Shaping a minibinder against a DUF4124 domain-containing protein

The binder covers a mostly helical surface of a DUF4124 domain-containing protein from Rhodoferax sp. TS-BS-61-7, where polar side chains mingle with nonpolar ones. All structures and binding outcomes here come from computation, and none has been measured.

Target sequence: MQHYDAESMRIQREFGQKLPNPDSTEQKQSWAKSLQSAMALAAKNAEACVAQANKATQPQRMAAQQGCAEQSHRAAEELARRYRGRTLTTAEQAAYRDEETQLLDARQACMVRALQAGKP

Starting binder, 72 residues: MEERRLRRRAALDAALVAARVEIIQASSPEEAERIYRAAREEFREEFADEGDAEVLERALDRLDRFYDRYSS

Predicted structure:
Amino acid sequence: MQHYDAESMRIQREFGQKLPNPDSTEQKQSWAKSLQSAMALAAKNAEACVAQANKATQPQRMAAQQGCAEQSHRAAEELARRYRGRTLTTAEQAAYRDEETQLLDARQACMVRALQAGKP
Amino acid sequence: MEERRLRRRAALDAALVAARVEIIQASSPEEAERIYRAAREEFREEFADEGDAEVLERALDRLDRFYDRYSS
Repeated sequence: MQHYDAESMRIQREFGQKLPNPDSTEQKQSWAKSLQSAMALAAKNAEACVAQANKATQPQRMAAQQGCAEQSHRAAEELARRYRGRTLTTAEQAAYRDEETQLLDARQACMVRALQAGKP
Repeated sequence: MEERRLRRRAALDAALVAARVEIIQASSPEEAERIYRAAREEFREEFADEGDAEVLERALDRLDRFYDRYSS
């Protein structure tokens, strides 16, 4: 964004300072074509830069999802191991459900933390 | 990162460029003035969103300076 603004202002200033001969249709057309081409190129370059920046953040989002899922899976496995092979009382079933809810909350917190950390 | 902001800035710049091209290609000083005044009104109507007030004012200032050079 900042580079686009500077480049667009430079182009517009340059063409505003050097106006074509008003009596020459050829100079007016050349001026118009050059101005419009320079602005289109500046916009195209800025779009490519934004697309590259968005592409760069996608691997971080995917890595965060994978890391948080792996952490959640290990915690769920530990929870299941604790209760494996047992007939659960009503109180134990409630505790199990409560711990499952805590795992879901922890996974959400993991995702928020990982995405907010950013990487310089 | 804000593709929307980039598209809005580029749209405003494209409109400014189009107005300047029309002014340069006008067949008479009277036509150039009509194009200039119409462009000022159009920019205010189309880009008057609260978040873009400073961007709009700078764009109008650029158009005004261009027209002053053209008409002098």

The binder's first helix runs from the target's Y4 and V50, past Q12, to K28 and W31, while its third helix meets the target around L19. Each variant makes two swaps in the reference, the best binder so far.

What happens with D13->Q and Q25->L? Predicted affinity is lower. Binder D13 hydrogen-bonds to the target's Y4, S8 and Q12 and rests on M39, while binder Q25 only grazes target K28 and A32. The variant has no reliable pose, but glutamine may be too long for that polar network.

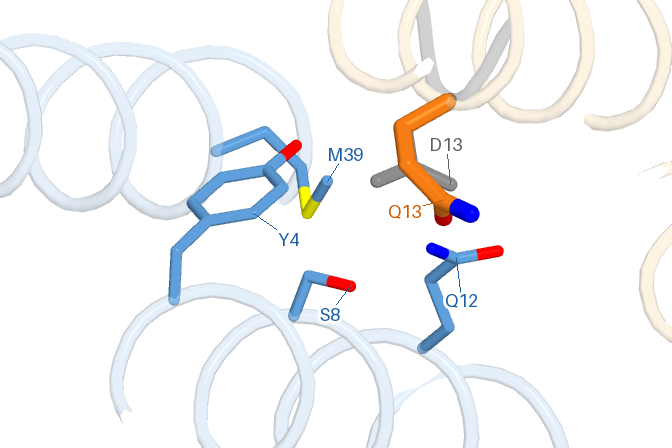
D13->Q overlaid on the reference pose near target Y4, S8, Q12 and M39, with the old side chain gray, the new one orange and target residues blue. Only one of the repeated predictions is pictured each time, with dashes for its possible hydrogen bonds; the description keeps to bonds found in a majority of the models.

How about F66->Y and R69->N, in the third helix? Predicted affinity is about the same. Binder F66 lies against target L19 and W31, whereas tyrosine hydrogen-bonds to target Q12. Binder R69 bonds to the target backbone at G16 and Q17, while the shorter asparagine finds no lasting partner. Gains and losses may cancel.

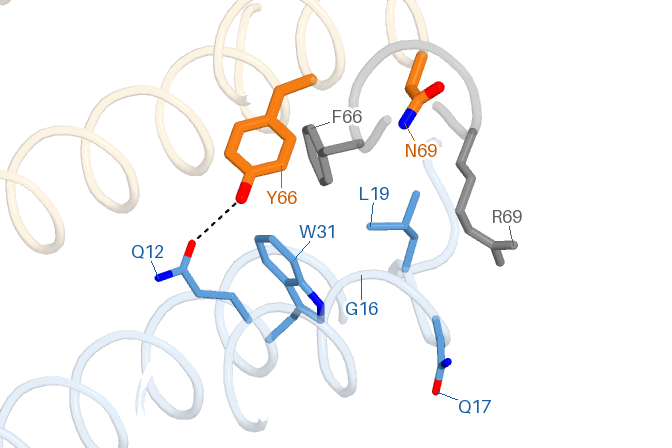
F66->Y and R69->N with target Q12, G16, Q17, L19 and W31.

What do V21->L and I24->K do? The variant underperforms in silico. Binder V21 touches target A32 and Q36, and binder I24 nestles among target P20, K28 and W31. No dependable pose emerges, though a charged lysine would plausibly suit that greasy niche poorly.

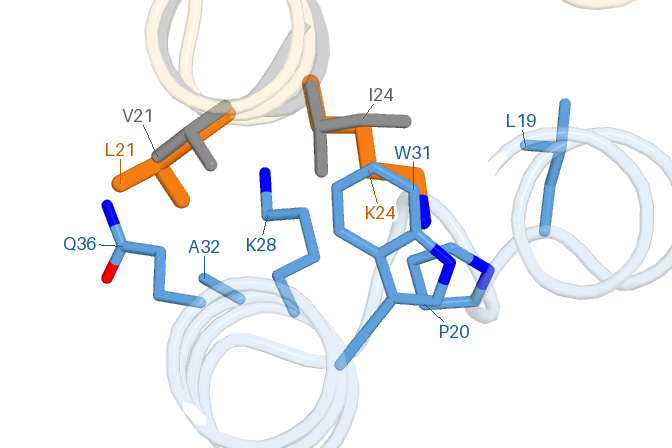
V21->L and I24->K overlaid on the reference pose near target P20, K28, W31 and A32.

And E3->M with D13->H? The calculation sees little difference. Methionine gives up the glutamate's hydrogen bond to target N54 but lies against E47 and V50. Histidine still touches target Y4, S8 and M39 and hydrogen-bonds to D5 and Q12, so position 13 seems able to accept another polar partner.

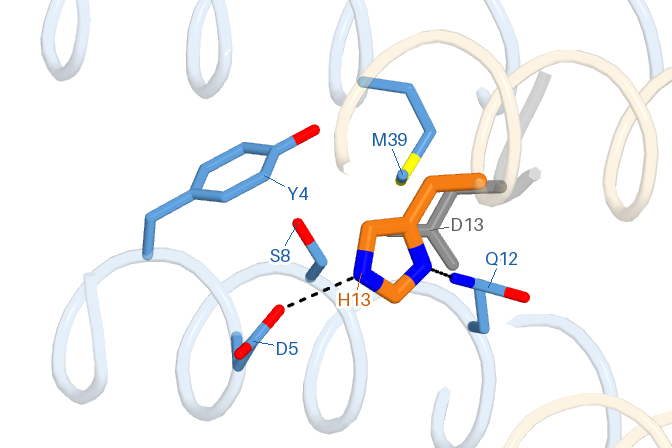
D13->H with target Y4, D5, S8, Q12 and M39.

Where do E3->V and L6->S lead? Predicted affinity is far lower. Binder L6 sits among the target's M1, Y4, A46 and E47, and binder E3 reaches target V50 and N54. The new pose is uncertain, but small, polar serine would probably leave the leucine's space unfilled.

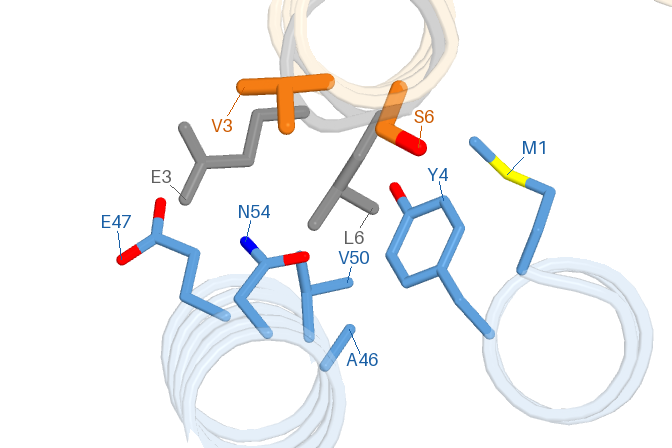
L6->S and E3->V overlaid on the reference pose near target M1, Y4, A46, E47, V50 and N54.

What follows from M1->V and L16->Q? Predicted affinity is essentially unchanged. The binder's first residue goes from no stable contact to brushing target K119. Glutamine hydrogen-bonds to target Q12, which leucine only grazed, but binder D13 loses its own bond to Q12, perhaps making an even trade.

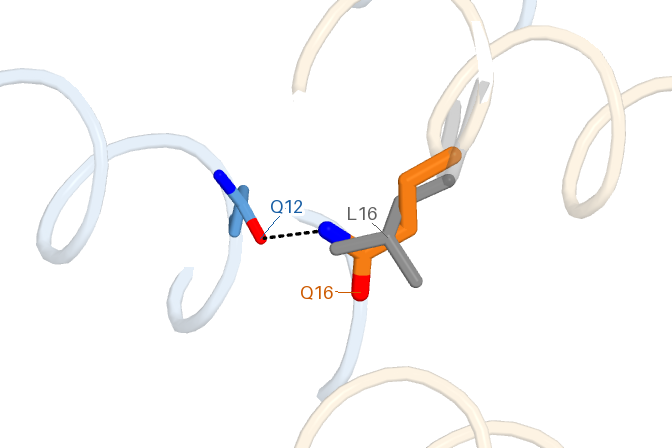
L16->Q beside target Q12.

How does the binder fare with L6->F and F66->Y? The calculation disfavors it, and the pose is too uncertain to read new contacts. Since Y66 appeared earlier in a neutral variant, suspicion falls on the rigid ring replacing leucine beside target Y4 and A46, though neither swap is tested alone.

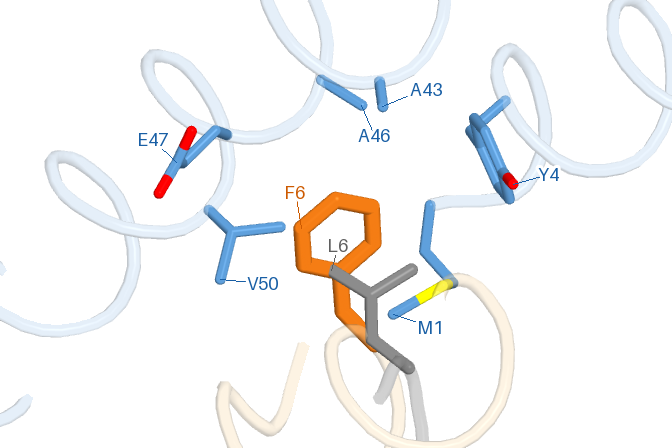
L6->F with target M1, Y4, A43, A46, E47 and V50.

What comes of I24->V and Q25->F? This variant outperforms the reference in silico and replaces it. Valine keeps the isoleucine's contacts with target P20, K28 and W31, including the backbone hydrogen bond to K28. Phenylalanine lies against target K28 and Q29, where glutamine made only glancing contact, and binder Y70 gains target L19 and P22. Covering the carbon-rich stems of K28 and Q29 may help, although the swaps share the credit.

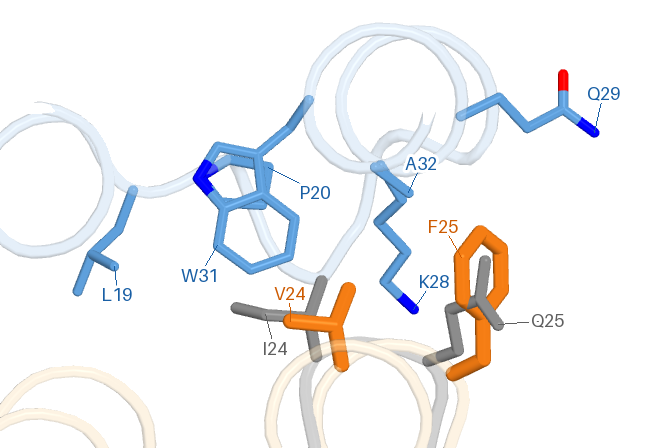
I24->V and Q25->F with target P20, K28, Q29, W31 and A32.

What about L6->M and R20->I? Predicted affinity is lower. Methionine keeps target M1, Y4 and A46 but misses E47. Isoleucine trades the arginine's hydrogen bond to the backbone of target Q12 for contact with W31. Meanwhile, binder F66 loses target W31 and binder D13 loses its bond to Q12, so the cost may be spread around.

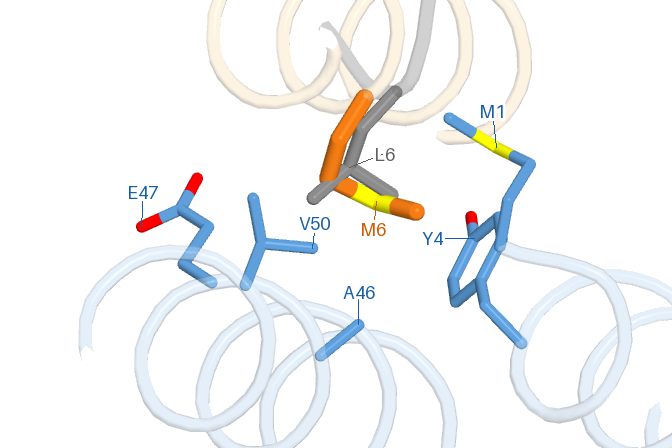
L6->M with target M1, Y4, A46, E47 and V50.

How do E2->K and L6->H compare? They underperform by a wide margin in silico. Lysine loses the glutamate's contact with target M1. Histidine still meets target M1 and Y4 but no longer A46 or E47, which suggests that a polar ring fills the leucine's place badly.

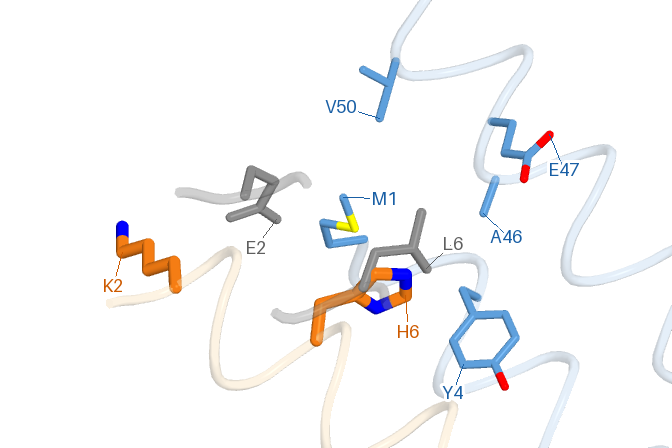
L6->H and E2->K with target M1, Y4, A46, E47 and V50.

What is the effect of R20->M and F43->M? Predicted affinity is higher, and both swaps enter the reference. Position 20 again exchanges its bond to target Q12 for contact with W31, and binder F66 gains target G16, although binder Y70 loses its contacts. Flexible methionine may settle against tryptophan more easily than branched isoleucine. Position 43, in the second helix, has no lasting target contact either way, but could matter through the fold.

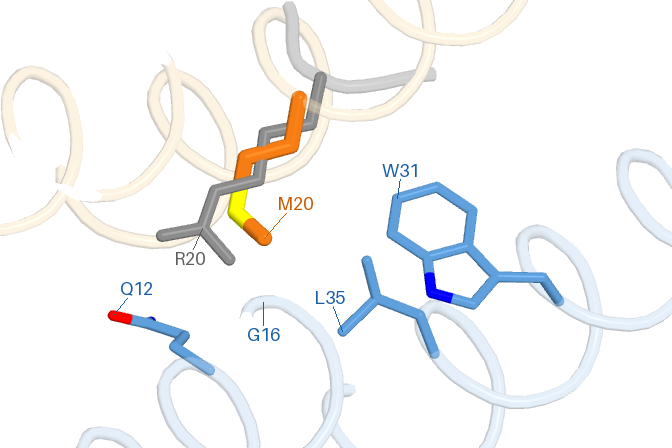
R20->M with target Q12, G16, W31 and L35.

What do we get from L16->W and R69->F? The calculation strongly disfavors the pair. Tryptophan presses on target Q12, which leucine merely brushed. Phenylalanine keeps target L19 but loses the arginine's contact with Q17 and hydrogen bond to the G16 backbone. Losing that bond alone seems an insufficient explanation, given the neutral N69 variant, so bulk beside Q12 may contribute.

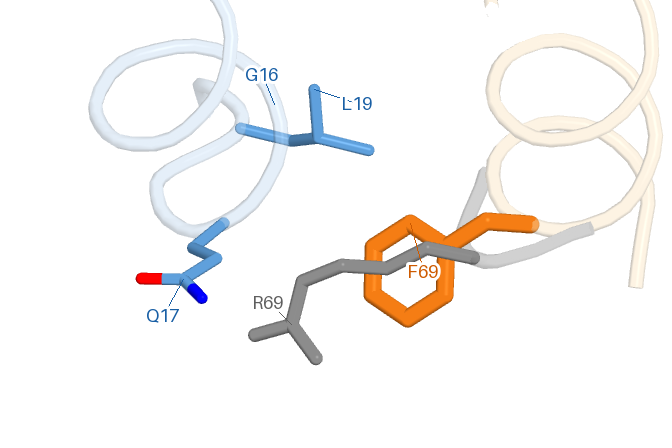
R69->F with target G16, Q17 and L19.

And if L6->F is paired with L16->E? Predicted affinity is lower. Phenylalanine adds target M1 and A43 to the leucine's Y4, A46 and E47, while glutamate, like leucine, hardly reaches target Q12. In the third helix, binder R62, F66 and R69 lose target M9, G16 and Q17, respectively. The larger ring may shift the binder, so touching more residues locally need not help.

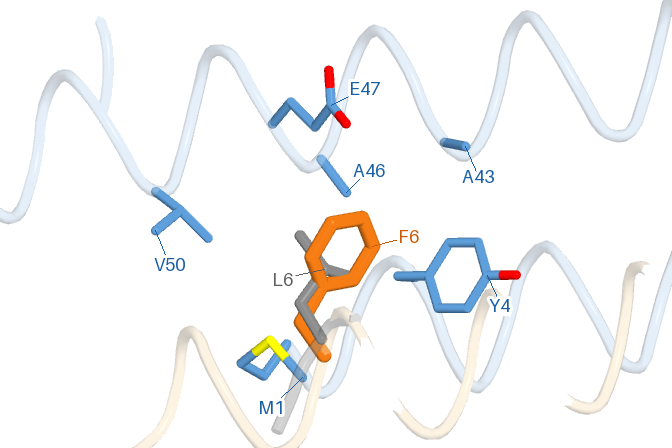
L6->F with target M1, Y4, A43, A46, E47 and V50.

How do F25->W and R69->F perform? The variant underperforms in silico. Tryptophan keeps target K28 and Q29 and adds T25. Phenylalanine at 69 touches target G16, Q17 and L19 but cannot supply the arginine's hydrogen bond, and binder D13 loses its bond to target S8. Extra aromatic surface apparently does not make up for these changes.

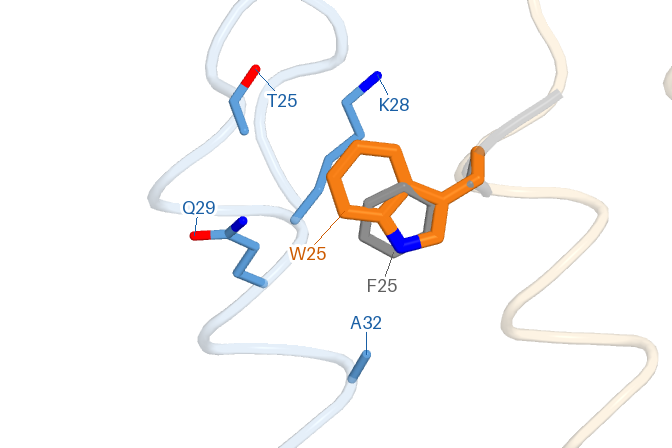
F25->W with target T25, K28, Q29 and A32.

What changes with M1->S and R65->E? The calculation favors this variant, which becomes the reference. Neither residue at binder position 1 holds on to the target. Binder R65 also lacked a stable partner, but glutamate forms a salt bridge with target R13. Turning a like charge into an opposite one is the likeliest explanation, though it is not tested alone.

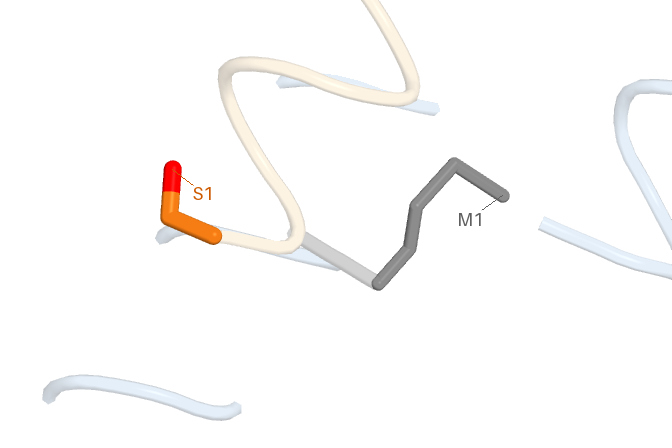
M1->S, with the old binder overlaid on the new pose and no target residue close enough to draw.

Where do R5->F and R9->Y leave us? Predicted affinity is lower. Phenylalanine lies against target M1, which binder R5 only brushed. Tyrosine touches target Y4 and D5, but gives up the contact with M1 and the salt bridge to D5 that binder R9 made. Binder R58 now pairs with D5, seemingly without making good the loss.

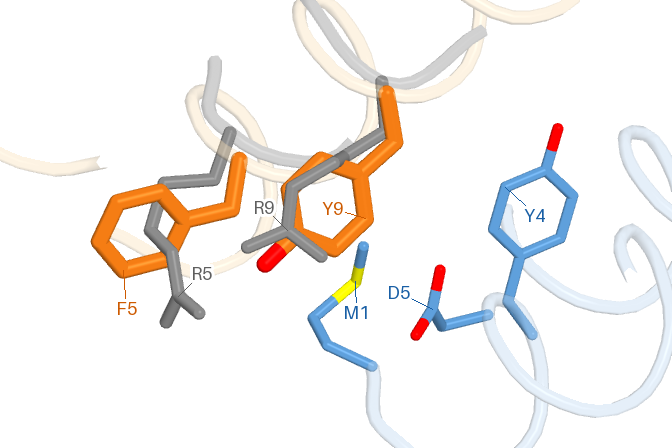
R9->Y and R5->F with target M1, Y4 and D5.

What results from D13->N and R62->V? The pair outperforms in silico and is carried forward. Asparagine preserves the aspartate's hydrogen bonds to target Y4, S8 and Q12 and its contact with M39. Valine keeps target R13 but lets go of M9 and Q12, and binder R58 picks up M9. Removing negative charge near target D5 or positive charge near target R13 might help, but the contacts do not settle it.

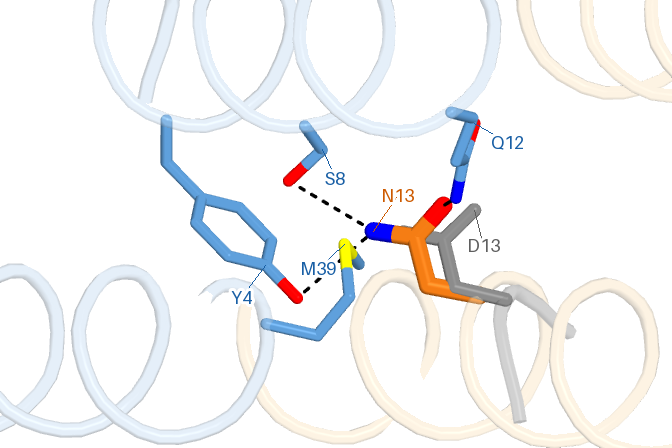
D13->N with target Y4, S8, Q12 and M39.

This variant is the best overall, with a confidently modelled interface and far higher predicted affinity than the start. It carries M1->S, D13->N, R20->M, I24->V, Q25->F, F43->M, R62->V and R65->E.

Final binder: SEERRLRRRAALNAALVAAMVEIVFASSPEEAERIYRAAREEMREEFADEGDAEVLERALDVLDEFYDRYSS

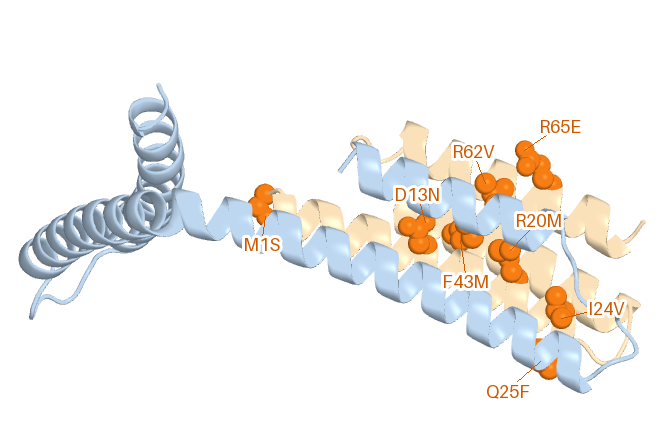
The final complex, with the target pale blue, the binder pale orange and side chains that differ from the start as orange spheres.

So what does this target want? Remembering that the swaps came in pairs, the predictions favor leucine at binder position 6 against target Y4 and A46, arginine at 9 opposite target D5, and a compact hydrogen-bonding residue at 13, such as asparagine, for target Y4, S8 and Q12. Around target W31 and K28, they favor nonpolar side chains: methionine at binder position 20, valine at 24, and phenylalanine at 25 and 66. Beside target R13, they favor glutamate at binder position 65 and valine at 62, with arginine retained at 69 near target Q17 and L19.

Every variant replacing binder L6 is disfavored, most strongly those with polar substitutes. The predictions also caution against tyrosine at 9, glutamine at 13, tryptophan or glutamate at 16, lysine at 24 and phenylalanine at 69.